Researcher: The target is an Imm30 family immunity protein from Lysinibacillus: MHKIAEMLYKNRLLNSIEEFETFEATLAQVDLSNPALVYDLCLVFDDETECPEVMYGLIHCIEAFEWKDALKHVMLATPRMMENAAEWADTMHYRILNHHQSLIWYKEYLHTFEPNQKQPLIQLLQSISRGEPNRFKDKVDEIIGTYH

The starting binder is a nanobody: QVQLVESGGGLVQPGGSLRLSCAASGFKNFEFRFYDMGWFRQAPGQGLEAVAAIEGHRGGTYYADSVKGRFTISRDNSKNTLYLQMNSLRAEDTAVYYCAALRRGGLRGRPPEEYWGQGTLVTVSS

Folding the sequences together gives this model.
């Protein structure tokens, strides 16, 4: 894990003002020039954080990278995010599905992934489609080629 | 447990000014700053009216049309305190004023949080 992502990770639960100030100061120093950092940034999310408002700041940081490349790293990190950050993985995927260009790139990347990389993503998309079919069923179907 | 206590109400002449305070206690850690705060009022025999609000993190402000330009909402996160500066007061501003704190529902389906004070009476009369 990159050192800047490790610092964010150590403070991710935001249980004190010291953790909050450290997290916010560290986040402001993220170098947006290297999209490979996005993989490690995705692992910083935690569903047990005391301050989800700060985690939305991390989403905006990730989205400020060159997004086509960053999206690939988000997809690669998603199976690992499911361990402690399943709700944040869902949140990021809602944002992806609600943005048509991102949906197109997601489909393109998914096609190129190995089966063990792609299967967890397909399962997540299917879960989102079942949970909110009025919003996401058609969009998920576009990505994974449905059986309707 | 969270408590909100309003103060600063009283009797004032039309055209006068009052400053209301809402002291918050019982918030976990430093988390007062993440709550959206608002002032609401209820005149005798009437429903509850939203007067002004200030967002927590990244704070914008909002005002009812009836108070724009006369009232100013502000907060001090280091003191866990919300304020309402009321200028150019009118008889129709007579009401019990309530402080409220709101936080949107968290991830994992947690319900939104909502806390209310007991109110402070403002009477605008000659």

With each chain numbered sequentially, how does it sit?

Modeller: Structures and binding outcomes here are all predictions from modelled interfaces, not measurements. In CDR1, Phe30, Arg33 and Phe34 gather around target Phe20, while Lys28 forms a salt bridge with target Glu50, which also lies near the binder's Glu31. In CDR2, His57 rests on target Glu53. In CDR3, Arg103 and Arg108 pair with target Glu53 and Glu48 respectively, and Leu107 lies against target Glu87 and Trp88.

Researcher: Call the best design so far the template. How does the binder edit Phe30Ala stack up against it?

Modeller: It is predicted to fall behind. Phe30 touches target Ser16, Ile17, Phe20 and Cys51, and a methyl group probably cannot fill that space. The variant has no reliable pose.

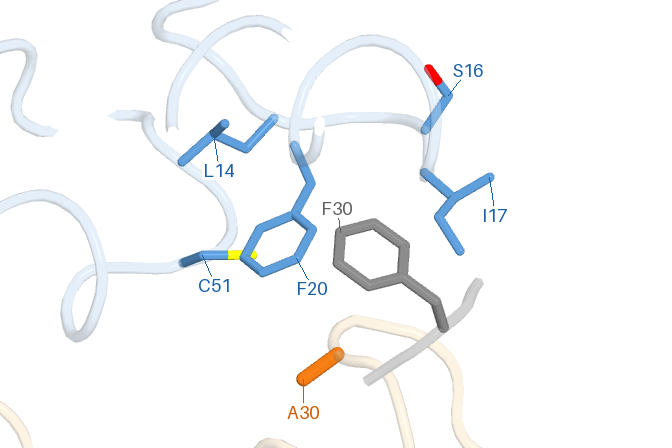
Phe30Ala overlaid on the template near target Ile17 and Phe20, with the old side chain gray, the new orange and target residues blue. Throughout, dashed lines are the polar contacts of just the one model drawn; a bond that most other predictions lack is treated as absent in the text.

Researcher: Does His57Asn with Arg110Ala weaken or strengthen association?

Modeller: It weakens predicted association. His57 leans on target Glu53, whereas Arg110 in CDR3 only grazes target Thr49. Losing the ring may matter more, but the edits come together and the new contacts are uncertain.

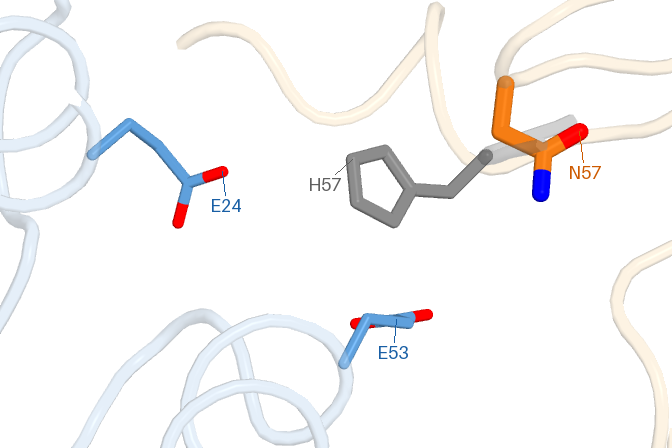
His57Asn beside target Glu24 and Glu53.

Researcher: What happens to affinity with Phe30Asn and Leu107His?

Modeller: Predicted affinity falls. Two hydrophobic side chains, one by target Phe20 and one by target Trp88, become more polar. That could loosen both patches, though no dependable pose confirms it.

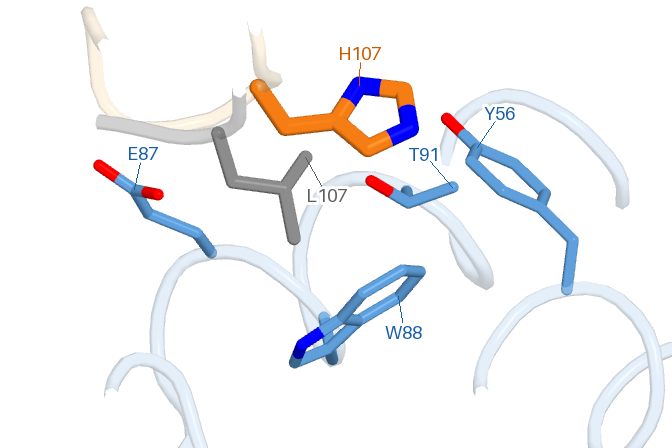
Leu107His overlaid near target Glu87 and Trp88.

Researcher: Would Phe34Lys with Leu107His outcompete the template?

Modeller: No, it would be expected to lose, and its placement is unclear. Phe34 nestles among target Phe20, Cys51, Glu53 and Val54, where burying a charge is probably costly. Replacing the leucine beside target Trp88 may contribute.

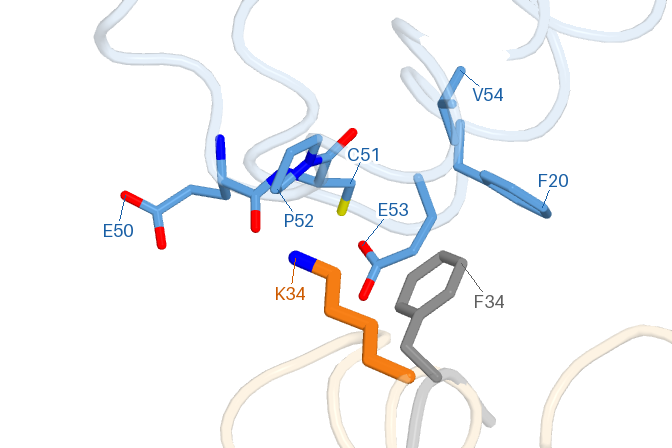
Phe34Lys overlaid near target Phe20, Cys51 and Val54.

Researcher: Is Phe34Tyr with Arg108Glu favourable?

Modeller: No, the prediction is unfavourable. Arg108 lies among target Asp47, Glu48 and Glu87, so glutamate plausibly turns attraction into repulsion. Tyrosine meanwhile adds a hydroxyl to the ring beside target Val54. The pose is unresolved, and this step cannot separate the two.

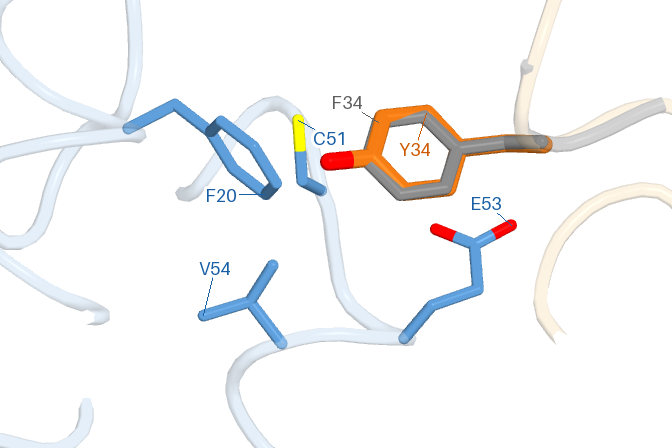
Phe34Tyr overlaid near target Phe20 and Val54.

Researcher: Characterise the effect of Phe30Ile.

Modeller: Predicted binding suffers, with no trustworthy pose. Isoleucine is still hydrophobic, so the patch around target Ile17 and Phe20 seems to prefer a broad, flat ring.

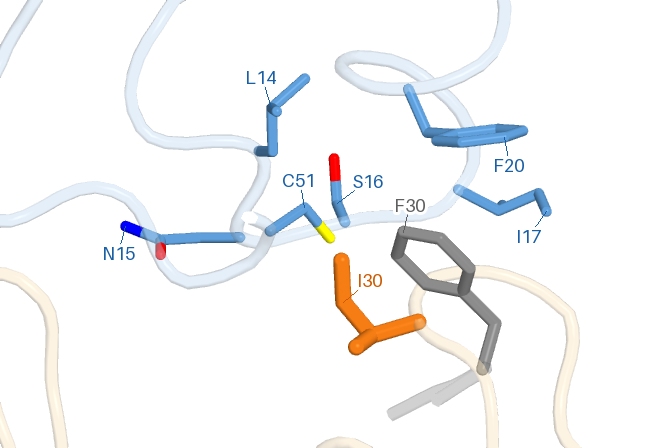
Phe30Ile beside target Ile17, Phe20 and Cys51.

Researcher: Where does Lys28Asn with Leu107Asn stand against the template?

Modeller: Behind it, as modelled. One edit removes the charge that pairs with target Glu50, and the other the leucine against target Glu87 and Trp88. Either could matter, and neither asparagine can be placed reliably.

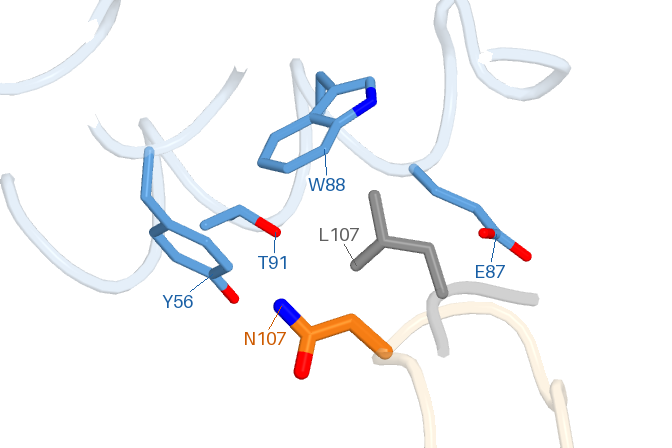
Leu107Asn overlaid near target Glu87 and Trp88.

Researcher: Does His57Lys weaken or strengthen association?

Modeller: It weakens computed association. Lysine might seem suited to target Glu53, which the histidine touches, yet no convincing pose emerges. Positive charge alone apparently cannot replace the ring's packing.

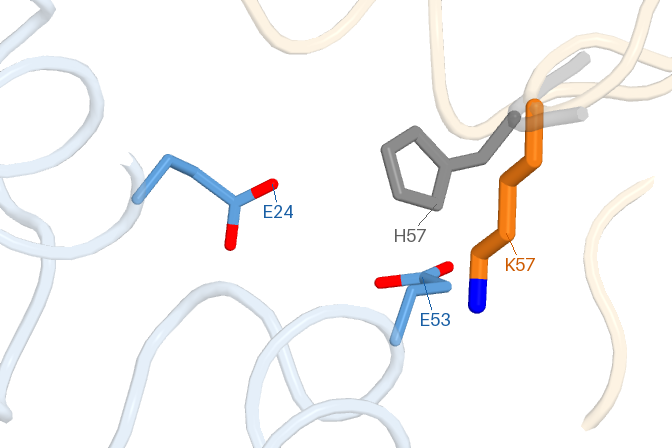
His57Lys overlaid near target Glu24 and Glu53.

Researcher: How does affinity change with His57Tyr?

Modeller: Predicted affinity rises. Histidine meets only target Glu53, while tyrosine also reaches target Phe20, Glu24 and Val54 and hydrogen bonds to Glu24. The larger ring probably extends the hydrophobic patch while offering the acid a hydroxyl. This variant becomes the template.

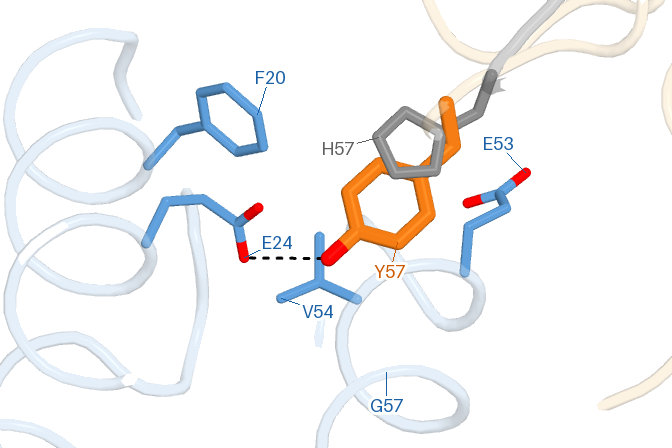
His57Tyr among target Phe20, Glu24, Glu53 and Val54.

Researcher: Would Phe34Tyr alone outcompete this template?

Modeller: No, it is predicted to lose by a wide margin. The only addition is a hydroxyl, so the site formed by target Phe20, Cys51, Glu53 and Val54 may lack room or a partner for it. There is no firm pose to check.

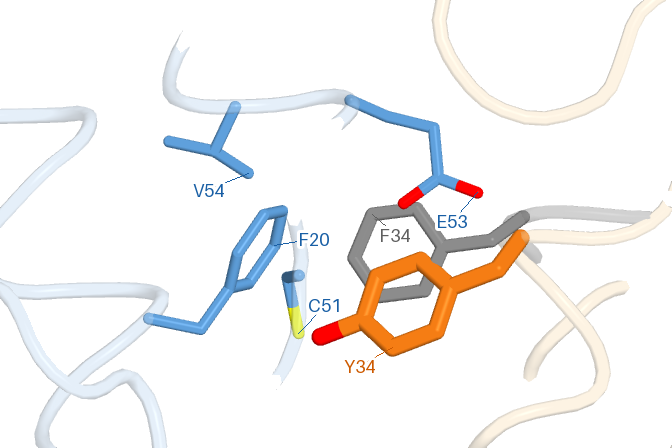
Phe34Tyr overlaid near target Cys51, Glu53 and Val54.

Researcher: Is Phe34Tyr favourable when paired with Leu107Trp?

Modeller: No, it is strongly unfavourable in the prediction, with uncertain contacts. Swapping the leucine beside target Trp88 for a bulky ring fails to rescue Tyr34, which could explain the drop by itself.

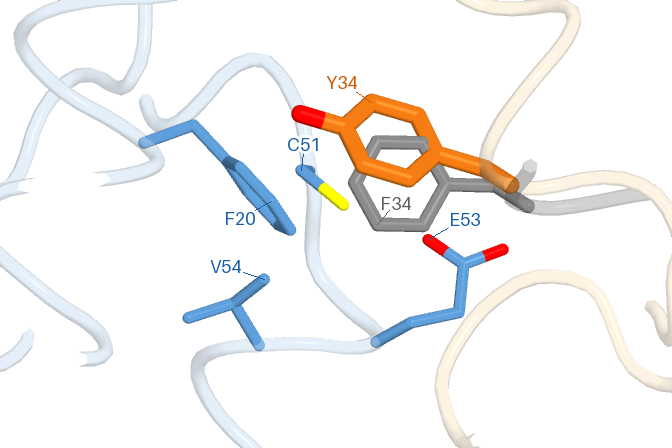
Phe34Tyr beside target Phe20 and Val54.

Researcher: Characterise Arg58Asn with Leu107Arg.

Modeller: Modelled binding suffers greatly. In this template, Arg58 of CDR2 forms a salt bridge with target Glu24, which neutral asparagine cannot keep. The leucine against target Glu87 and Trp88 also goes. The variant has no clear pose, and either edit could be responsible.

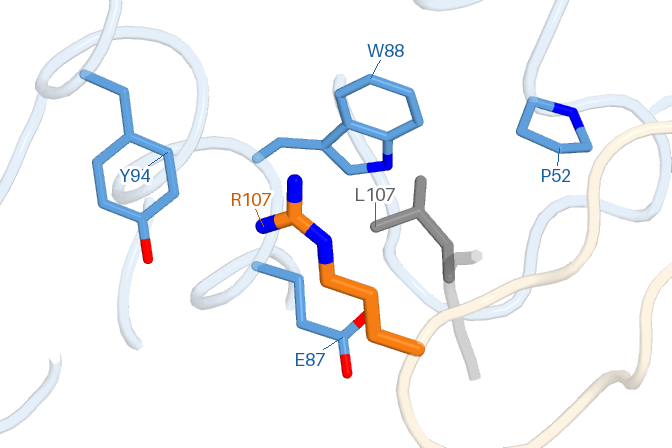
Leu107Arg overlaid near target Glu87 and Trp88.

Researcher: How does Phe34Arg with Leu107Val compare with the template?

Modeller: It is predicted to trail far behind. Arginine brings charge to the largely nonpolar site by target Phe20 and Val54, and valine has less reach toward target Trp88. Both are plausible costs, though the geometry is unsettled.

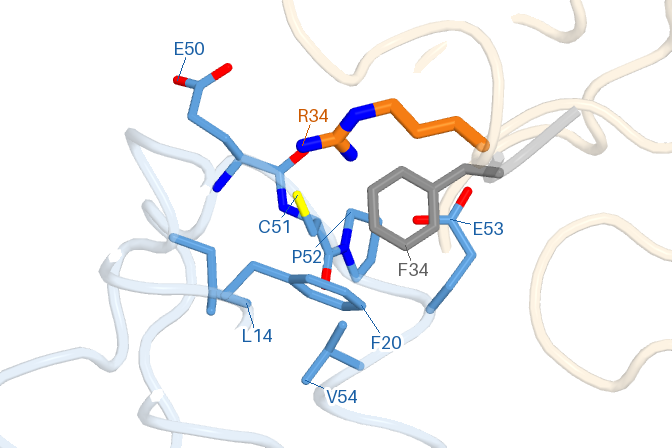
Phe34Arg overlaid near target Phe20, Glu53 and Val54.

Researcher: Does Arg33Val weaken or strengthen association?

Modeller: It sharply weakens predicted association and leaves the pose in doubt. Arg33 lies against target Phe20. Arginine's long chain and flat, charged tip can suit an aromatic face, and valine offers neither.

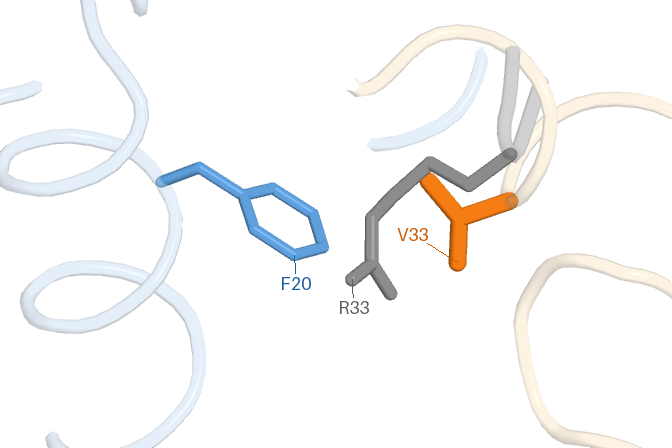
Arg33Val beside target Phe20.

Researcher: What does Arg33Met do to affinity?

Modeller: Predicted affinity falls steeply, again without a secure pose. Methionine keeps much of the length, so arginine's charged tip may be what counts, whether against target Phe20 or toward this acidic surface generally.

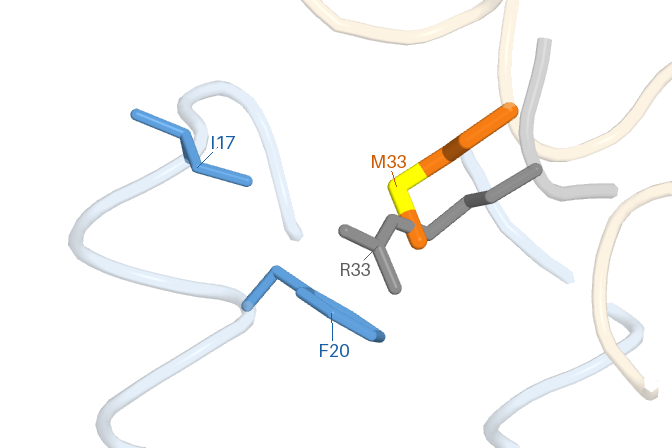
Arg33Met near target Ile17 and Phe20.

Researcher: Would Arg103Val outcompete the template?

Modeller: No, it would be expected to lose heavily. Valine cannot reproduce the salt bridge from Arg103 to target Glu53. That is the likely cost, although its own contacts are undetermined.

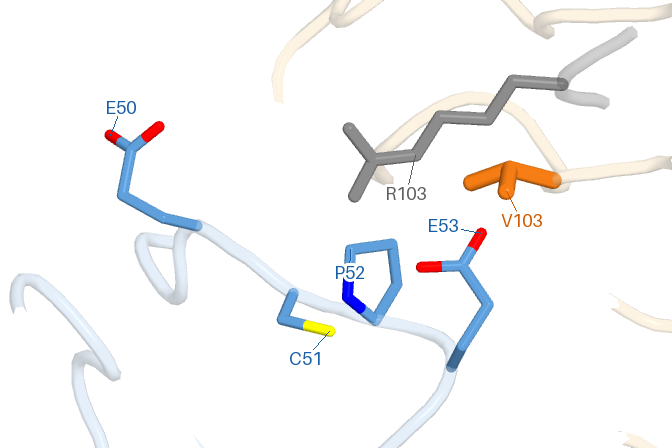
Arg103Val near target Glu50 and Glu53.

Researcher: Is Glu31Leu with Leu107Lys favourable?

Modeller: Yes, the prediction is favourable. Glu31 holds a negative charge near target Glu50, whereas Leu31 packs against that residue, presumably relieving repulsion. Lys107 keeps the contacts with target Glu87 and Trp88, adds target Asp47 and hydrogen bonds to target Thr91. The binder's Arg108 also gains a salt bridge with target Asp47. Neither edit can take sole credit, and both enter the template.

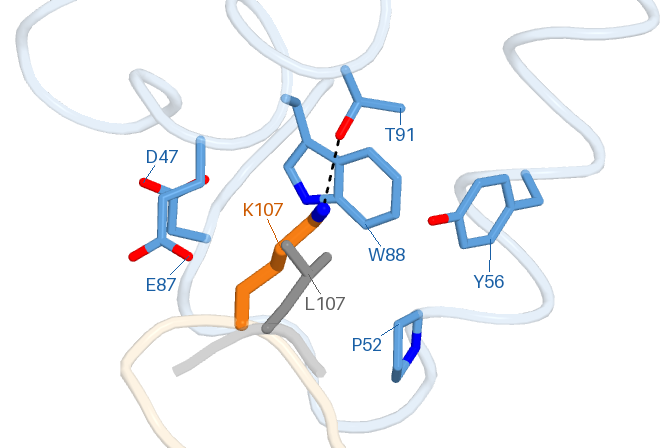
Leu107Lys among target Asp47, Glu87, Trp88 and Thr91.

Researcher: Characterise Arg33Met with Lys107Gly.

Modeller: Computed binding suffers, so the template stays. Met33 still rests on target Phe20, but without arginine's charge. Gly107 merely brushes target Glu87, losing lysine's contacts with target Asp47, Trp88 and Thr91. Both losses may contribute.

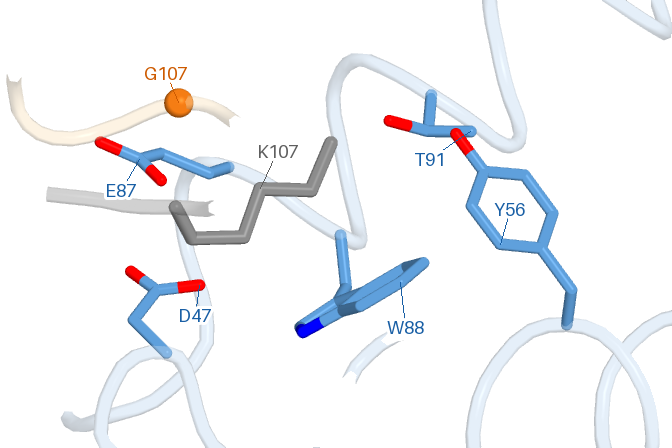
Lys107Gly near target Glu87, Trp88 and Thr91.

Researcher: Which design is best overall?

Modeller: The one carrying Glu31Leu, His57Tyr and Leu107Lys. Its predicted binding is far better than the starting design's, with moderate confidence in the interface. Its sequence is: QVQLVESGGGLVQPGGSLRLSCAASGFKNFLFRFYDMGWFRQAPGQGLEAVAAIEGYRGGTYYADSVKGRFTISRDNSKNTLYLQMNSLRAEDTAVYYCAALRRGGKRGRPPEEYWGQGTLVTVSS

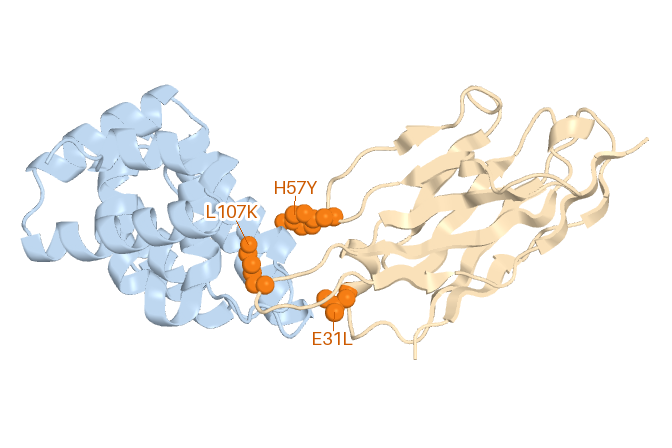
The final complex, with the target pale blue, the binder pale orange and side chains that differ from the start as orange spheres.

Researcher: What does this target want from a binder?

Modeller: The predictions favour an aromatic core bordered by positive charge. Around target Phe20, they prefer phenylalanine at binder positions 30 and 34, arginine at 33, and a tyrosine at 57 that reaches target Glu24. The binder's Lys28, Arg103, Arg108 and Arg110 pair with acids between target Asp47 and Glu53. Neutral Leu31 and long, basic Lys107 are favoured as a pair.

They argue against smaller side chains at binder position 30, even an added hydroxyl at 34, asparagine or lysine at 57, and giving up arginine at 33 or 103. Acidic side chains facing the target's acidic loop also look worth avoiding, though that rests on combined edits.